Client: My target is an acyl carrier protein from Streptomycetaceae: MSQQTDLQSASLQESAVLVEVRAQTAKELGIDLDGVADDSVFKQLPGADSVRLLRIVAQIERVYEVEFEDEDIFDIQTPRQLAGLVLAQAGAEG

The starting nanobody, numbered sequentially like the target, is: QVQLVESGGGLVQAEGSLRLSCLVSGDVSSLLPIGWYRQAPGKQREFVARILGDDLTKYADSVRGRFTISKDNSKKTLYLQMGSLQPEDTAVYYCRLKSGTDYWGQGTQVTVSS

Here is the predicted structure of the unmutated complex.
């Protein structure tokens, strides 16, 4: 609760964002977290389709209370890249 | 604090090449989007190229095929390899890093003579 509510007011840790992106991906696709690596290509994961990918992005926007630009979303292929967008909007832990 | 310092600008003949560098100081994630913008006299600052998550590159149409963005995380340095330079590429080139807020370097002047 408090960690998620205050993410915008504090620097985010890269590793925590990566884990969260992988976790939301695994949850949406119904696969194990170990099946989603930082460099996994979303569209190549089991069960992936355009709708599910948009849901993953939407859930990440909700968790971190950020809003991504459509042009940035269209280019994203991996959890590492999505984590970069989160860090850009919310500020990375130094 | 995060600081960006550009270097590598100078005077070059048309069709020449230059390599710009941007040294990033401070404790920042390598996943953050980092890139190059430029501003010619009397014009607005415009996007040139960016790299996100170490491997996702994007280029302005005007430079695609002529410029290459890259980075070396061990040296904390972003590069812009500029080839086939034209007088229209004359501008101050700025490094930009987005981490909650925008961080900008001081700029490096590139002048391409005909």
């Amino acid at each position: 609760m408090s960690q998620q509510t205050d993410l915008q007011s504090a620097s985010l840790q890269e590793s925590a964002v990566l884990v969260e992106v992988r976790a939301q991906t695994a949850k949406e696709l119904g696969i194990d977290l170990d099946g989603v690596a930082d460099d996994s290509v979303f569209k190549q994961l089991p069960g992936a389709d355009s709708v599910r990918l948009l849901r993953i992005v939407a859930q990440i926007e909700r968790v971190y209370e950020v809003e991504f630009e459509d042009e940035d979303i269209f280019d994203i292929q991996t959890p590492r890249q999505l984590a970069g967008l989160v860090l850009a909007q919310a500020g990375a832990e130094g | 604090q995060v600081q960006l310092v550009e270097s590598g600008g100078g005077l070059v003949q048309a069709e020449g090449s230059l390599r710009l560098s941007c040294l990033v100081s401070g404790d920042v994630s390598s996943l953050l989007p980092i890139g190059w913008y430029r501003q010619a006299p009397g014009k607005q600052r415009e996007f040139v190229a960016r790299i996100l998550g170490d491997d996702l590159t994007k280029y302005a149409d005007s430079v695609r095929g002529r410029f290459t963005i890259s980075k070396d995380n061990s040296k904390k340095t972003l590069y812009l390899q500029m080839g086939s330079l034209q007088p229209e590429d004359t501008a101050v080139y700025y490094c930009r890093l987005k981490s909650g807020t925008d961080y900008w370097g001081q700029g490096t002047q590139v002048t391409v003579s005909s």

Consultant: All structures and effects on binding here are computed estimates, with no experimental test behind them.

Client: What happens with L to N at position 32 in the binder's CDR1 and D to T at position 55 in CDR2?

Consultant: This mutant scores above the starting design and becomes the current lead. L32 lay against target L87, A88 and A92; in a shifted pose, N32 hydrogen-bonds to target E14 and the R80 backbone. T55 preserves the hydrogen bond to target Q81. Binder S30 takes over from S29 at E14, and binder P33 gains target G84 and L87. The new polar pairing may help, though neither substitution is tested alone.

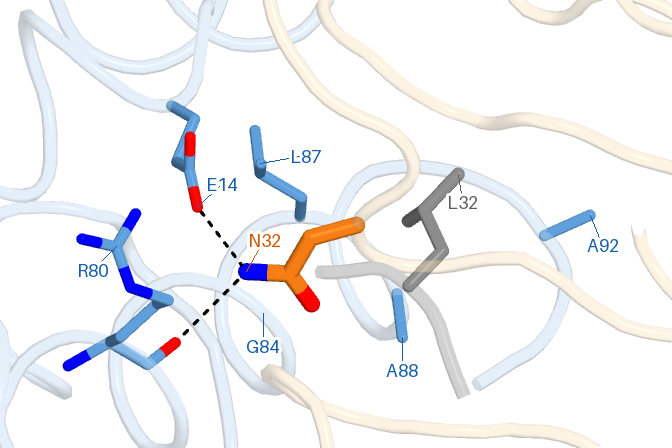
L to N at position 32 near target E14, R80 and L87, with the old side chain gray, the new one orange and target residues blue. Throughout, dashed lines are the polar contacts of just the one model drawn; the text goes by what most predictions agree on, which may be fewer bonds.

Client: What about N to D at position 32, R to N at position 50 and K to Y at position 58?

Consultant: It scores far below the current lead, with no reliable placement on the target. In the lead, CDR2 residues R50 and K58 both form salt bridges with target D72. Removing their positive charges while putting a carboxylate near target E14 probably suits this acidic surface poorly.

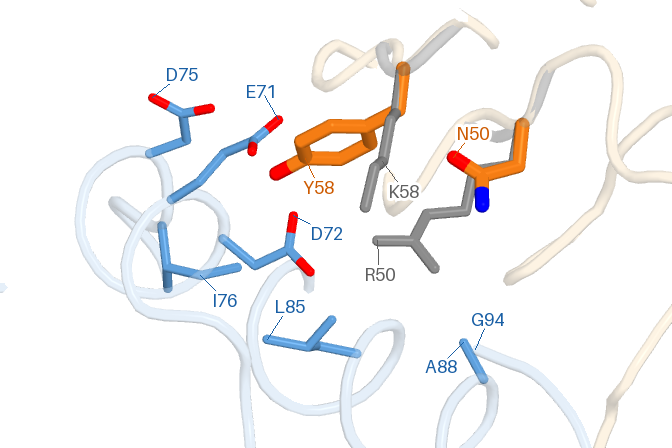
R to N at position 50 and K to Y at position 58, overlaid on the lead's pose near target E71, D72 and D75.

Client: And P to L at position 33, T to V at position 55 and K to R at position 58?

Consultant: The mutant falls far below the current lead, and its binding mode is uncertain. Arginine retains the charge that pairs with target D72, but valine cannot reproduce the hydrogen bond to target Q81. Leucine may also fit less neatly than proline against target G84, L87 and A88.

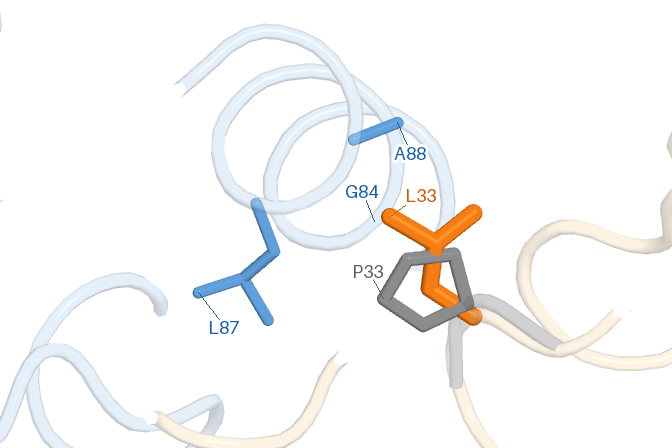
P to L at position 33, overlaid on the lead's pose beside target G84, L87 and A88.

Client: Within CDR1, how do S to I at position 30 and P to K at position 33 fare?

Consultant: Together they score far below the current lead, without a convincing complex. Isoleucine lacks the hydroxyl that binder S30 offers target E14, while lysine brings a long, charged chain to proline's largely nonpolar site. Either could be costly.

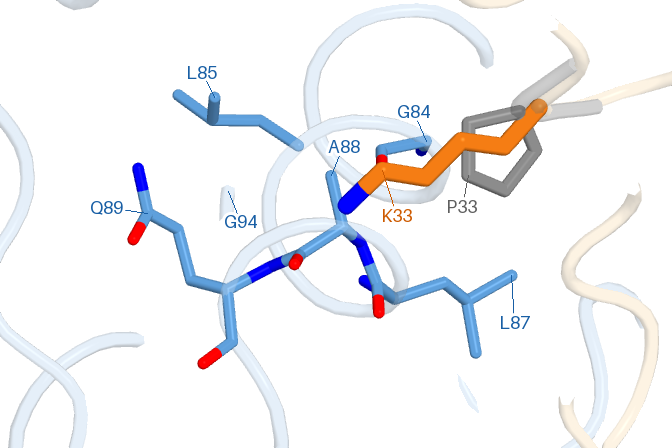
P to K at position 33, overlaid on the lead's pose near target G84, L87 and A88.

Client: Suppose we take L to Q at position 56 and, in CDR3, G to W at position 100?

Consultant: That scores far below the current lead. Binder L56 rested on target D75, I76 and Q81, whereas Q56 finds no lasting partner. G100 only grazed target L12, Q13 and L87; W100 meets target F42, K43, D49, S50 and L53 in a different pose. A large ring can evidently find new contacts without improving the design.

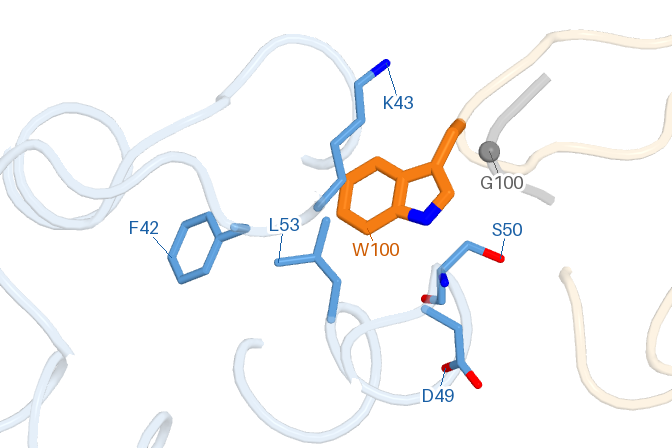
G to W at position 100 near target F42, D49 and L53, with the old binder overlaid on the new pose.

Client: What of S to P at position 30, P to T at position 33 and L to A at position 52?

Consultant: The score is far below the current lead's, and no pose is trustworthy. The binder loses its S30 hydroxyl at target E14 and shortens the leucine that covers target G84 and L85. Moving proline from position 33 to 30 may also reshape CDR1.

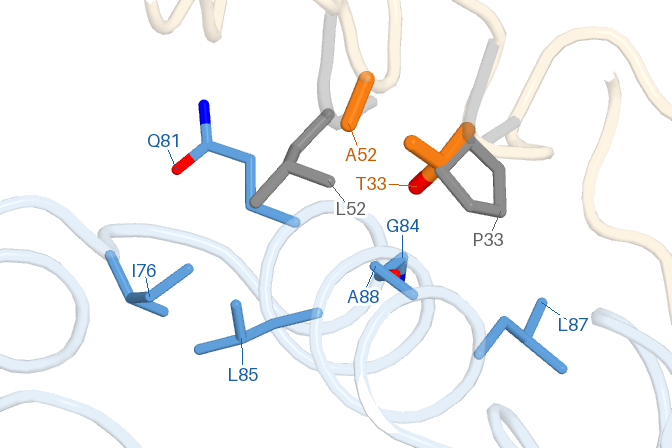
L to A at position 52 and P to T at position 33, overlaid on the lead's pose near target G84, L85 and L87.

Client: How about L to I at position 52, R to Q at position 96 and G to L at position 100?

Consultant: This mutant lands far below the current lead. I52 keeps target G84 and L85 and adds Q81, L100 reaches target A10, and Q96 loses a faint contact with target E93. Elsewhere, binder K58 gains a salt bridge to target D75, but the binder loses R50's bridge to D72, L56's contact with I76 and K98's hydrogen bond to the A90 backbone. Binder D54 also approaches target D39, so repulsion may add to those losses.

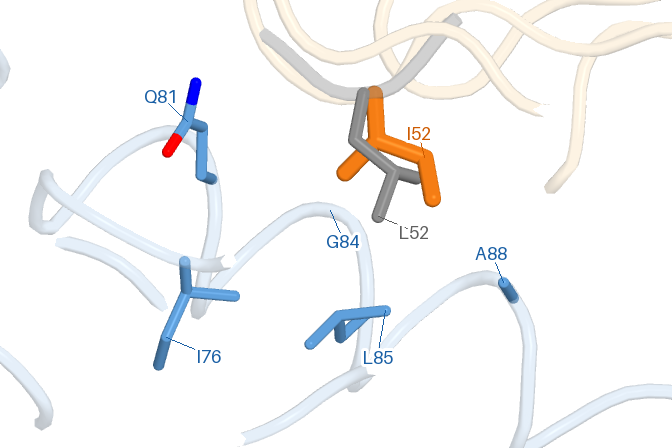
L to I at position 52 beside target Q81, G84 and L85.

Client: What comes of P to D at position 33 with G to P at position 100?

Consultant: The pair scores far below the current lead and yields no dependable pose. Aspartate puts a charge where proline touched target L87 and A88, which is probably unfavorable. Proline at position 100 also restricts a backbone that glycine left flexible.

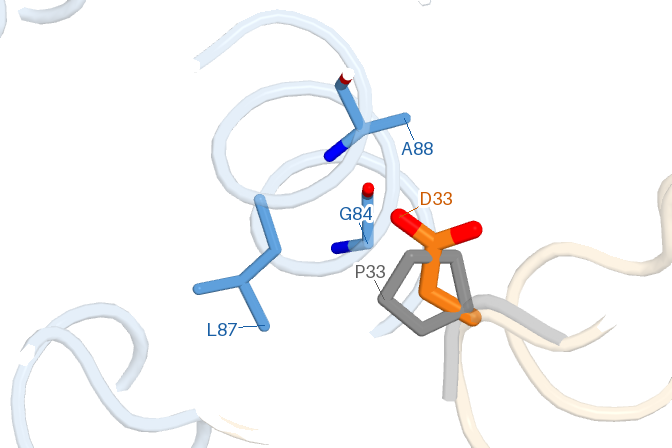
P to D at position 33, overlaid on the lead's pose beside target G84, L87 and A88.

Client: And N to Y at position 32 with L to Y at position 52?

Consultant: Far below the current lead is where this one scores, with its placement unresolved. The rings replace a compact hydrogen-bonding group at target E14 and R80 and a leucine against target G84 and L85. They may be too bulky so close to the helix.

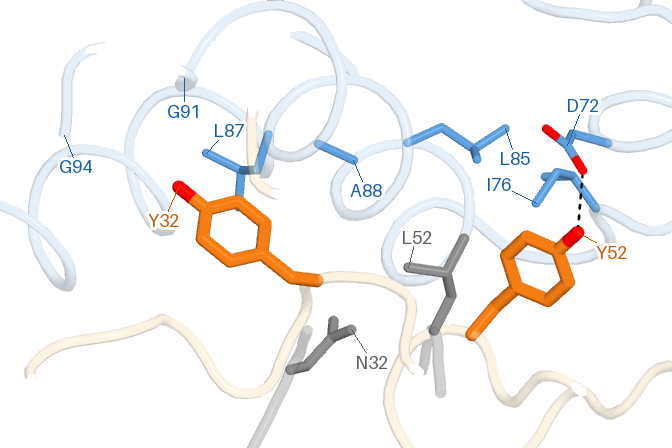
N to Y at position 32 and L to Y at position 52, with target L85, L87 and A88.

Client: What about D to G at position 54 in CDR2 and T to V at position 101 in CDR3?

Consultant: The mutant scores far below the current lead and has no credible docked position. Neither original residue touches the target consistently, so the contacts do not explain this result.

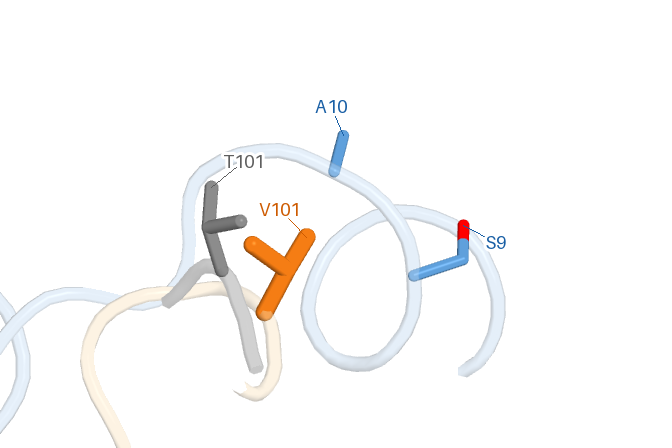
T to V at position 101, overlaid on the lead's pose near target S9 and A10.

Client: Take S to T at position 30, P to S at position 33 and R to K at position 96. How does that compare?

Consultant: It comes in far below the current lead. The binder adopts another pose, where T30 loses the hydrogen bond to target E14 and S33 merely brushes target Q89, giving up proline's contacts. K96 forms a salt bridge with target E69, where arginine only skimmed E93, but that apparently does not compensate.

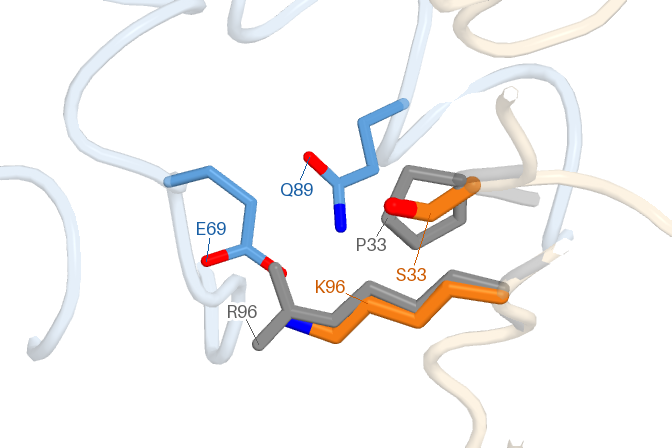
P to S at position 33 and R to K at position 96 near target Q89 and E69, with the old binder overlaid on the new pose.

Client: What happens with V to Y at position 28, N to V at position 32 and S to W at position 99?

Consultant: This mutant scores above the current lead and takes its place. S99 hardly reached target L12, whereas W99 lies against target A10, Q13, L87, G91 and A92. V32 trades asparagine's hydrogen bonds for contact with L87, and Y28 grazes A10 where valine had no steady partner.

As the pose shifts, binder D27 gains target S9 and A10, including a hydrogen bond to the A10 backbone. Binder S30 loses its bond to E14, and P33 leaves G84 and L87. Broader nonpolar coverage plausibly outweighs those losses, though the substitutions share the credit.

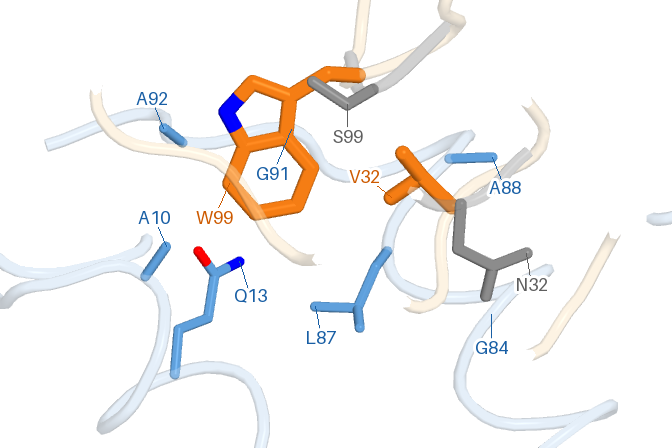
S to W at position 99 and N to V at position 32 near target A10, L87 and A92, with the old binder overlaid on the new pose.

Client: From there, what about D to N at position 27, S to T at position 30 and L to P at position 31?

Consultant: The result scores far below the current lead, with no well-defined complex. Binder L31 spans target E14, L18, R80 and L87, a reach proline probably cannot match. The milder substitutions could also disturb D27's bond to target A10 or S30's light touch on E14.

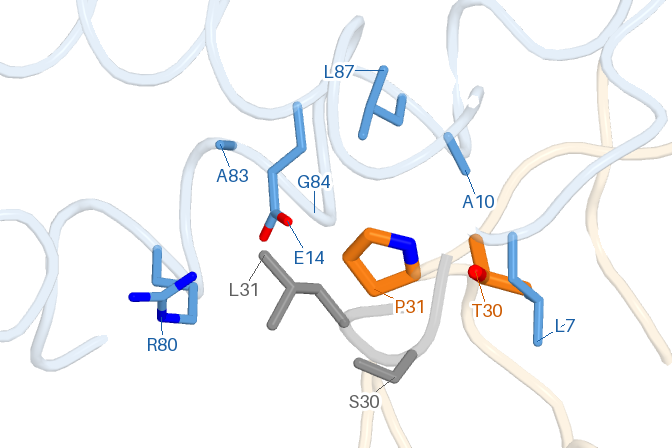
L to P at position 31 and S to T at position 30 near target E14, R80 and L87.

Client: And V to K at position 32, L to Y at position 52 and L to S at position 56?

Consultant: Those put the mutant far below the current lead and leave its pose in doubt. Lysine brings charge toward target L87, tyrosine may crowd target G84 and L85, and serine offers little to cover target D75, I76 and Q81.

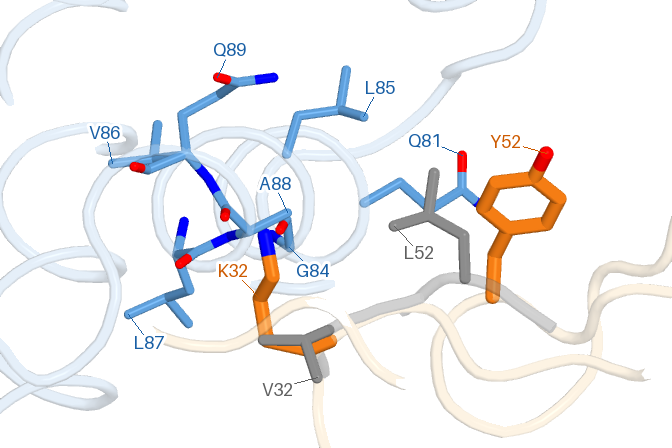
L to Y at position 52 and V to K at position 32, overlaid on the lead's pose near target G84, L85 and L87.

Client: How do Y to V at position 28, V to N at position 32 and W to R at position 99 work out?

Consultant: They score far below the current lead, with no reliable pose. V28 and N32 were both present in the previous lead, which differs from this mutant only in having S99. That points to arginine, whose charge seems ill suited to the patch around target A10, L87 and A92 that tryptophan covers.

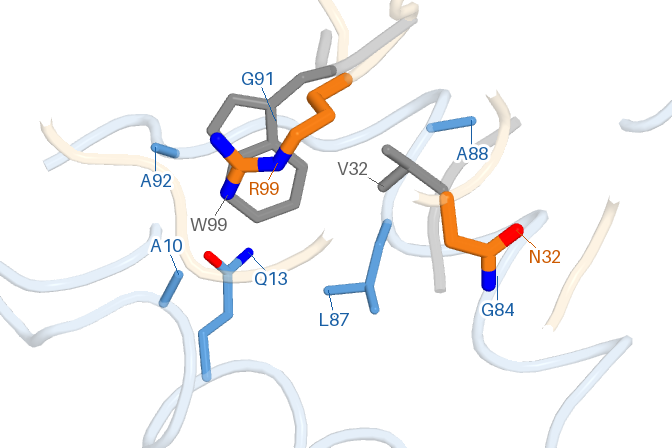
W to R at position 99 and V to N at position 32, overlaid on the lead's pose near target A10, L87 and A92.

Client: What about Y to M at position 28 with V to S at position 32?

Consultant: Even with W99 retained, the mutant scores far below the current lead and cannot be placed with confidence. Serine offers target L87 less nonpolar surface than valine, and methionine replaces the ring near target A10. Since polar N32 served in an earlier lead, polarity alone seems an incomplete explanation.

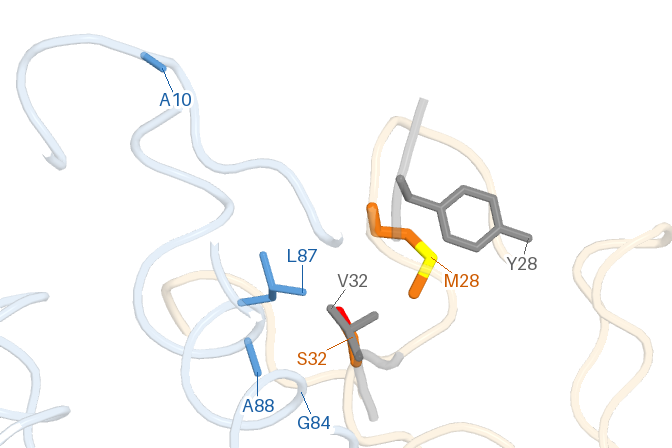
V to S at position 32 and Y to M at position 28, with target A10 and L87.

Client: And L to G at position 31 with G to S at position 100?

Consultant: This scores far below the current lead, without a settled binding mode. Glycine removes the side chain lying between target E14, L18, R80 and L87. Binder G100 now makes a backbone hydrogen bond with target A88, and serine might disturb that close approach.

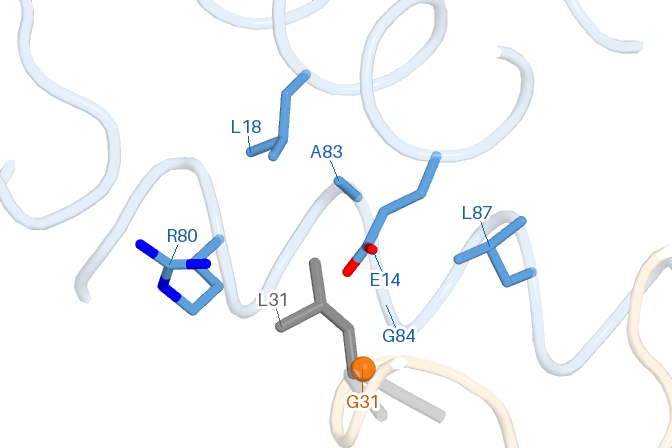
L to G at position 31 beside target E14, L18, R80 and L87.

Client: What do T to D at position 55 and K to R at position 98 do?

Consultant: They score above the current lead, and both are kept. The restored D55 hydrogen-bonds to target Q81 as threonine did, and R98 rests on target A88 as lysine did. Binder G100 adds a backbone hydrogen bond with target L87, while binder D27 loses target S9. A better seated CDR3 may explain the gain, but it cannot be assigned to either substitution.

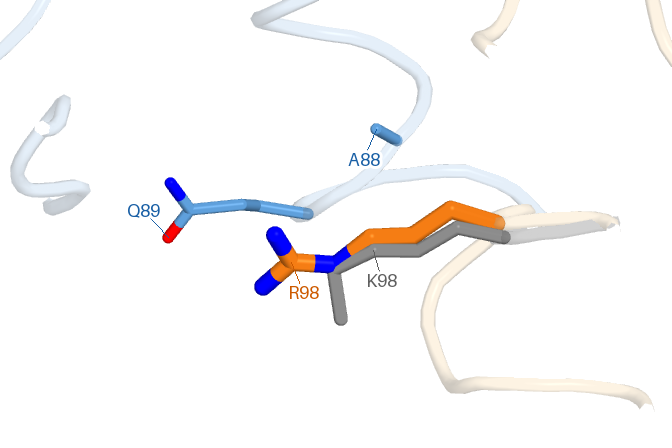
K to R at position 98 beside target A88 and Q89.

Client: Which design is best overall?

Consultant: That last mutant, which scores far above the start and has a confidently predicted interface. It differs from the start by Y28, V32, R98 and W99, and its sequence is: QVQLVESGGGLVQAEGSLRLSCLVSGDYSSLVPIGWYRQAPGKQREFVARILGDDLTKYADSVRGRFTISKDNSKKTLYLQMGSLQPEDTAVYYCRLRWGTDYWGQGTQVTVSS

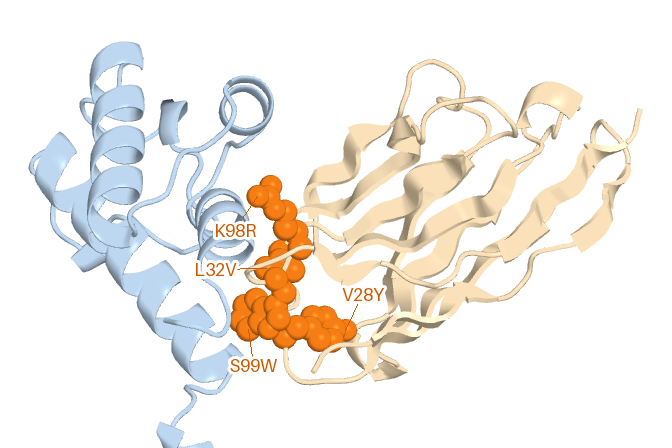
The final complex, with the target pale blue, the binder pale orange and side chains that differ from the start as orange spheres.

Client: So what does this target want from a binder?

Consultant: The predictions favor nonpolar coverage around target L87 and A88: leucine at binder position 31, valine at 32, proline at 33 and tryptophan at 99. Leucines at 52 and 56 extend that coverage toward target L85, Q81 and D75. Glycine at 100 lets the binder's backbone hydrogen-bond to L87 and A88, with R98 alongside.

Around that patch, they favor positive binder residues at 50 and 58, facing target D75 and E71, and hydrogen-bonding groups at 27, 29 and 55 for target A10, E14 and Q81.

They disfavor charge at binder positions 32, 33 and 99, tyrosine at 52, loss of the CDR2 positive charges, and replacement of L31, P33, L56 or G100. Because the substitutions come in groups, most of these cautions are inferences from combinations.